Nanobody substitutions against a bacterial polysaccharide biosynthesis protein

The target is a bacterial polysaccharide biosynthesis protein, or possibly one domain of it.

Target sequence: MLQGSTILVTGGTGSFGNTFVPMTLEKYNPKKIIIFSPDEMKQWEMAKKFKDDKRVRFFIGDVRDKERLYRALDGVDYVVHAAATKIVPTAEYNPFECIKTNINGAMNLIDACIDKKVKGVVALSTDK

Starting nanobody (VHH): QVQLQESGGGLVQAGGSLRLSCTTSGFTSSIFLVSWFRQAPGEEREFVGAITRRRGYTDYADSVKGRFTISRDNAKNTFYLQMNSLKTEDTAVYYCAAKDPDRYWSLRPDFMDYWGQGTQVTVSS

The target's site spans a helix carrying E40, M41, W44 and K48, a charged loop around K51, a strand including R57 to I60, and a second helix carrying R68, R71 and A72. Numbering is sequential along each chain, not by an antibody scheme. All structures and outcomes are computed rather than measured, by predicting each complex and scoring its interface. Each mutant is a change to the current lead, initially the starting nanobody.

1. The substitution is Y to I at position 104 in CDR3, where tyrosine rests on target I34, R57, F59 and A72 and hydrogen-bonds to the A72 backbone. The mutant is far inferior by the score. No reliable binding pose emerges; a branched aliphatic side chain may fit this surface poorly.

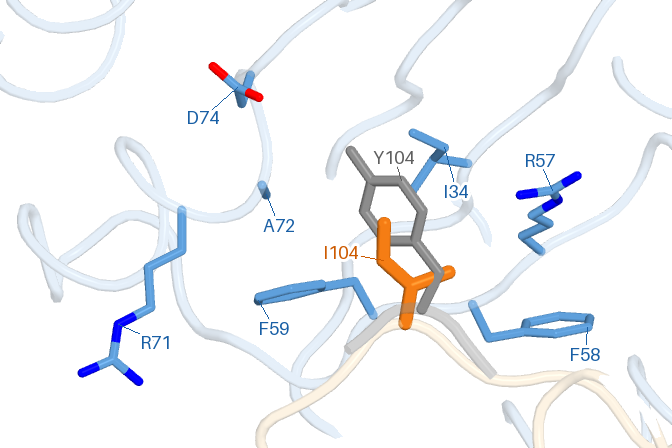
Y to I at position 104, with the old side chain gray, the new one orange and target residues, including I34, R57, F59 and A72, blue. In every panel, a dashed line is a polar contact in that particular model; the discussion ignores those that don't recur across predictions.

2. This mutant combines Y to K at position 57 with L to E at position 107. The tyrosine touches target E40, M41 and W44, and the leucine target W44, A47, K48 and K51. By the score, the pair is far inferior. The prediction cannot place the nanobody with confidence, perhaps because charges replace two hydrophobic neighbors of target W44.

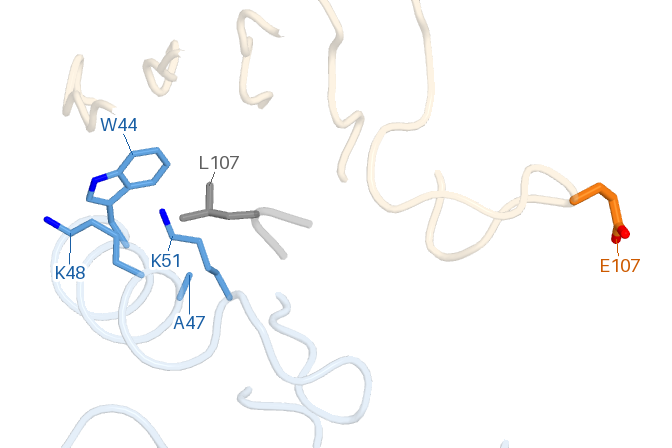
L to E at position 107, overlaid on the earlier design's pose beside target W44, A47, K48 and K51.

3. A to L at position 50 enlarges a CDR2 residue that only grazes target W44. The result is inferior by the score. Leucine reaches that tryptophan, but binder T52 loses contact with it, binder Y57 leaves target E40, and binder D59 loses its salt bridge to target K51. The bulk probably displaces its neighbors.

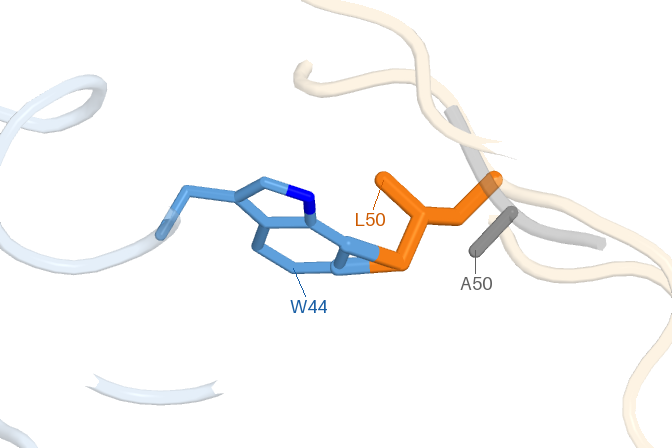
A to L at position 50, with target W44.

4. R to G at position 55 comes with R to Y at position 108. The first arginine lies against target E40, the second against target K51 and K54. This mutant is superior by the score and becomes the current lead. The glycine backbone hydrogen-bonds to target E40, while tyrosine contacts target D52 and K54. Either the new bond or removing a positive charge near lysines could be responsible.

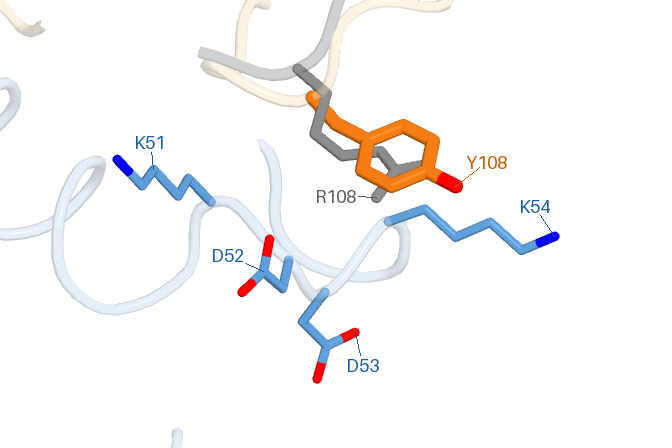
R to Y at position 108, with target K51, D52, D53 and K54.

5. F to D at position 111 replaces a ring that leans on target R57. Superior by the score, the mutant takes over as the current lead. Aspartate keeps the contact and adds a salt bridge, suggesting that a complementary charge serves this arginine better.

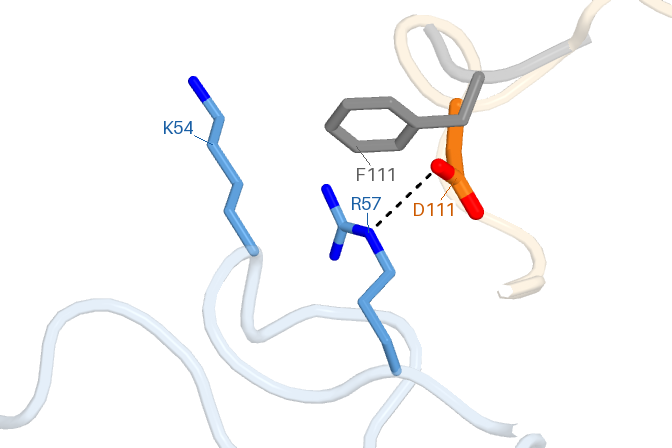
F to D at position 111, with target K54 and R57.

6. Y to W at position 57 and T to I at position 58 alter adjacent CDR2 residues. Tyrosine covers target E40, M41 and W44, and the threonine backbone hydrogen-bonds to target W44. The score rates the mutant far inferior. Tryptophan retains only target M41 and W44, isoleucine loses the backbone bond, and binder T52 and G55 let go of target E40. Although binder L33 now contacts target W44, the bulkier loop seems to sit badly.

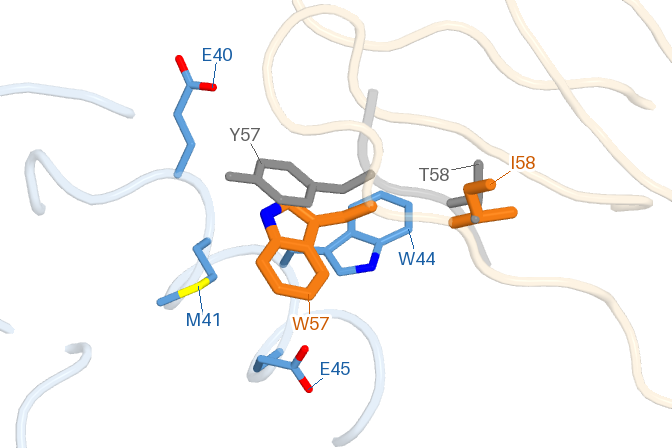
Y to W at position 57 and T to I at position 58, with target E40, M41, W44 and E45.

7. F to G at position 32 accompanies Y to N at position 57. Phenylalanine contacts target E40 and I60, and tyrosine target E40, M41 and W44. The combination is far inferior by the score. Glycine hardly reaches target E40 and asparagine keeps only target W44, so lost aromatic coverage probably outweighs contacts gained elsewhere.

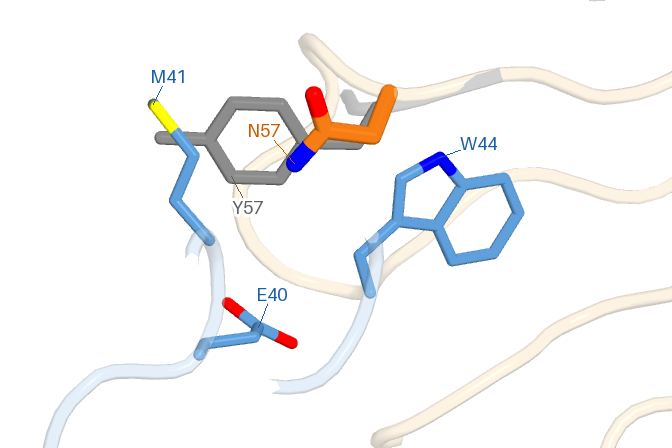
Y to N at position 57, with target E40, M41 and W44.

8. Y to K at position 57 is paired with P to Q at position 101. The tyrosine sits on target E40, M41 and W44, and the proline backbone hydrogen-bonds to target R68. By the score, this is far inferior to the current lead. Glutamine preserves the backbone bond, but lysine and binder F32 and T52 all lack contact with target E40. The ring may help seat this region in a way that an opposite charge cannot.

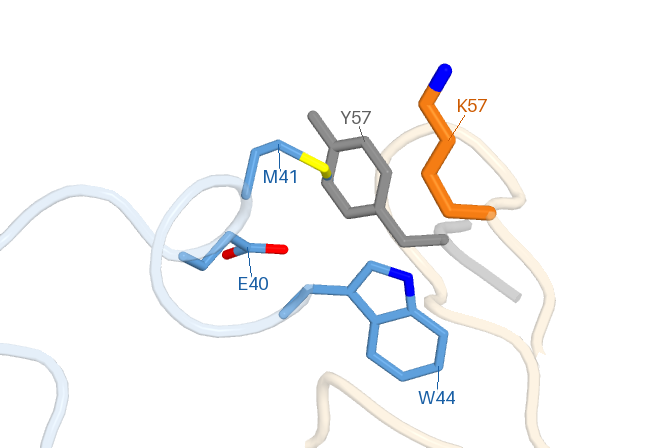
Y to K at position 57, with target E40, M41 and W44.

9. The substitutions are D to Y at position 59 and D to F at position 102. These aspartates form salt bridges with target K51 and R68, respectively, and also touch target W44, K48 and R71. The mutant proves inferior by the score. Tyrosine lies on target W44, K48 and K51, and phenylalanine on target R71, but this packing apparently cannot replace the charge pairs.

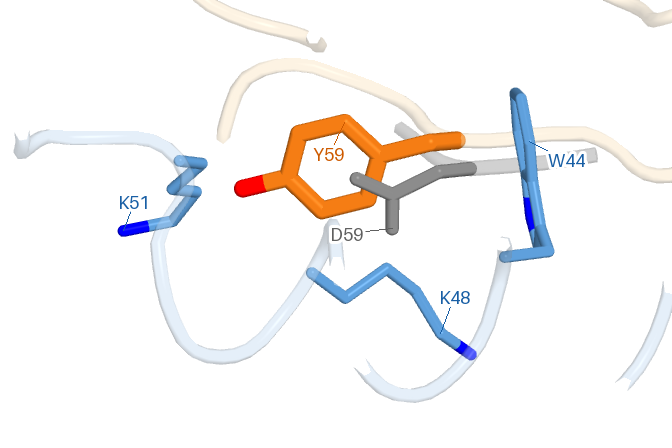
D to Y at position 59, with target W44, K48 and K51.

10. Y to F at position 57 joins Y to S at position 104. The former tyrosine contacts target E40, M41 and W44; the latter now spans target K32, I34, R57, F59 and A72 and bonds to the target backbone at A72 and D74. The outcome is inferior by the score. Phenylalanine keeps the old contacts, whereas serine packs against and hydrogen-bonds to target R57 alone. The shrunken footprint at position 104 is the likelier cause.

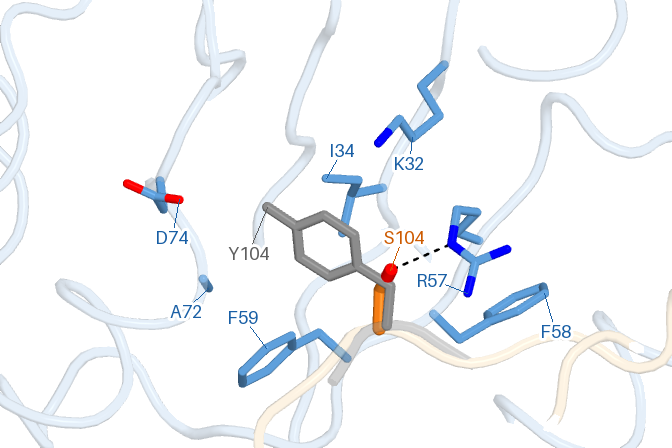
Y to S at position 104, with target K32, I34, R57, F59, A72 and D74.

11. D to E at position 110 lengthens a residue with no consistent target contact. The score marks it as inferior. Glutamate forms a salt bridge with target K54, but binder Y104 loses target K32 and binder L107 loses target K51. Making the bridge may shift CDR3 unfavorably.

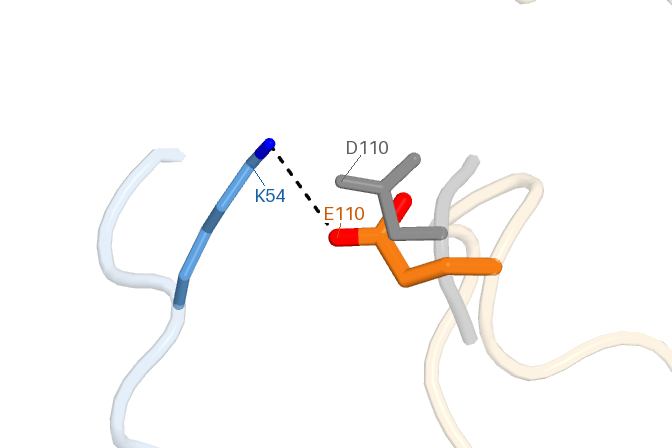
D to E at position 110, with target K54.

12. This mutant carries Y to F at position 108 and D to A at position 111. In the current lead, the tyrosine touches target K54 and the aspartate pairs with target R57. Together the substitutions are inferior by the score. Phenylalanine spreads across target K51 to K54, while alanine scarcely meets target R57. The missing salt bridge plausibly costs more than the packing adds.

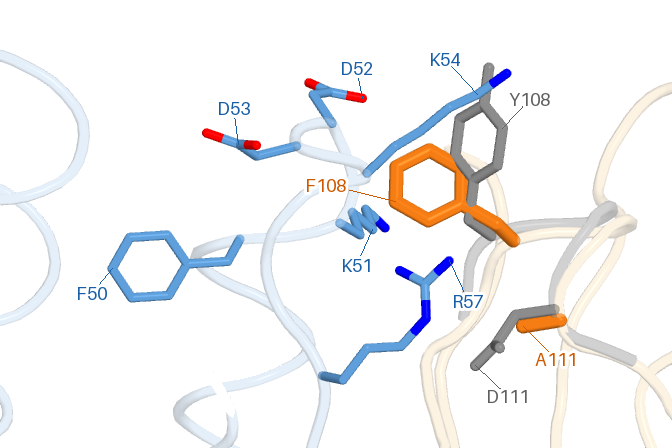
Y to F at position 108 and D to A at position 111, with target F50 to K54 and R57.

13. R to I at position 103 changes a residue that only brushes target F58 and F59. The mutant is inferior by the score. Isoleucine is just as peripheral, so the contacts do not explain the result.

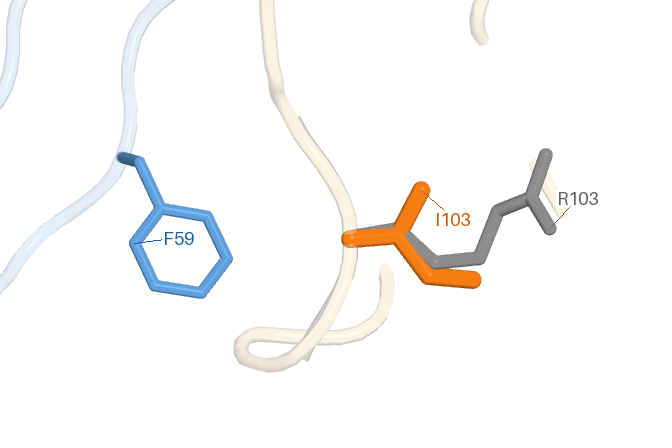
R to I at position 103, with target F59.

14. R to L at position 54 is combined with Y to G at position 104. The arginine skims target E40, while the tyrosine covers the target patch around I34, F59 and A72. By the score, the pair is inferior. Leucine stays marginal and glycine only grazes target F58 and F59, which points to the vacated patch. Since the glycine and serine mutants suffer less than the isoleucine one, a misfitting side chain here may cost more than a small one.

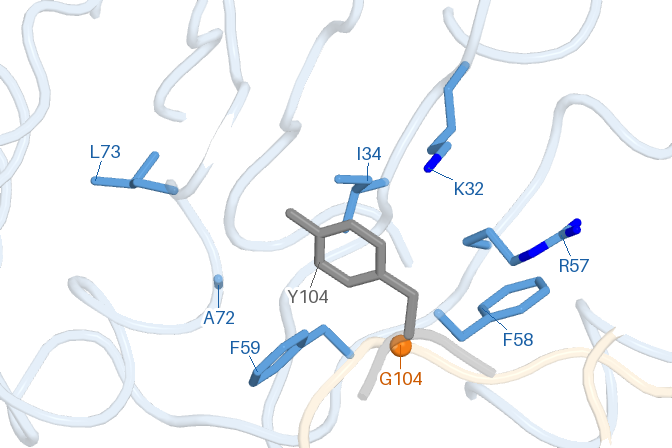
Y to G at position 104, with target K32, I34, R57, F58, F59 and A72.

15. L to G at position 33 and S to G at position 106 replace residues in faint contact with target W44 and with target V56 and R57, respectively. The mutant comes out far inferior by the score. Neither glycine holds a lasting contact. Such small losses hardly explain the drop, though added loop flexibility might.

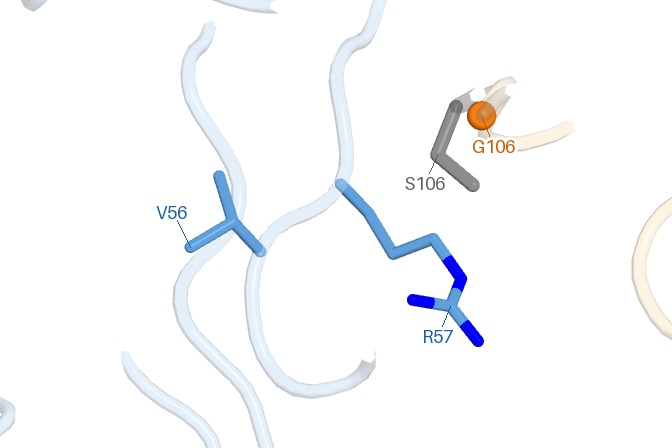
S to G at position 106, with target V56 and R57.

16. L to I at position 33 comes with Y to P at position 108. Leucine lightly touches target W44, and tyrosine rests on target K54. The mutant is superior by the score and becomes the current lead. Isoleucine packs against target W44, and proline against target K51 and D52. Binder L107 gains a backbone hydrogen bond to target D52, binder S106 a hydrogen bond to target R57, and binder D102 a salt bridge to target R71, although binder D111 loses its bridge to target R57. Proline may reshape CDR3 favorably, but neither substitution is tested alone.

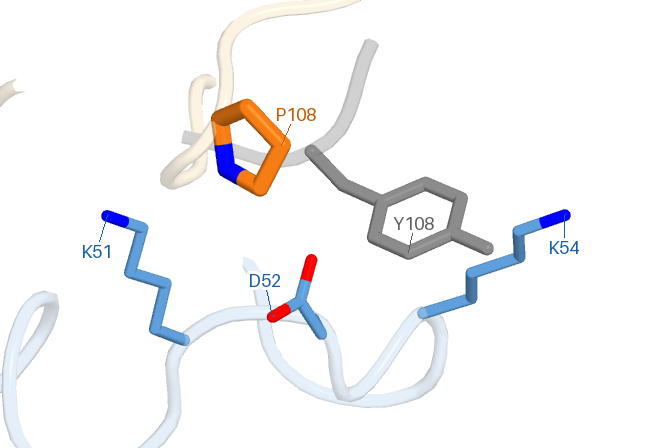
Y to P at position 108, with target K51, D52 and K54.

The best design overall is mutant 16, which has a confidently predicted interface and is far superior to the start by the score. It carries L to I at position 33, R to G at position 55, R to P at position 108 (by way of Y) and F to D at position 111.

Final sequence: QVQLQESGGGLVQAGGSLRLSCTTSGFTSSIFIVSWFRQAPGEEREFVGAITRRGGYTDYADSVKGRFTISRDNAKNTFYLQMNSLKTEDTAVYYCAAKDPDRYWSLPPDDMDYWGQGTQVTVSS

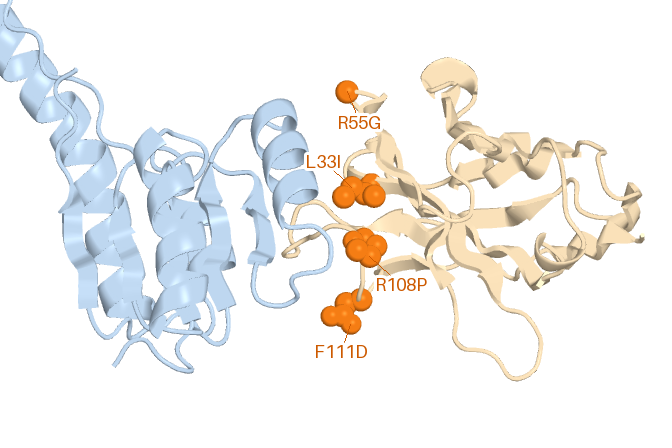
The whole final complex, with the target pale blue, the binder pale orange and side chains that differ from the start as orange spheres.

The predictions favor a binder that surrounds target W44 with hydrophobic and aromatic side chains, here I33, Y57, W105 and L107. Binder W105, which is never varied, also pairs its backbone with target F58. A tyrosine at binder position 104 suits the target's I34, F59 and A72 patch, offering both a ring and hydrogen bonding. Target E40 is best held by binder F32, T52, G55 and Y57.

At the edges, the predictions favor aspartates facing basic residues: binder D59 with target K51, binder D102 with target R68 and R71, and binder D111 or, in the final design, D110 with target R57. Proline at binder position 108 fits beside target K51 and D52. The predictions disfavor mutants that put charges at binder positions 57 and 107, add bulk at 50 or at 57 and 58, remove the ring at 57 or 104, or place glycines at 33 and 106 together.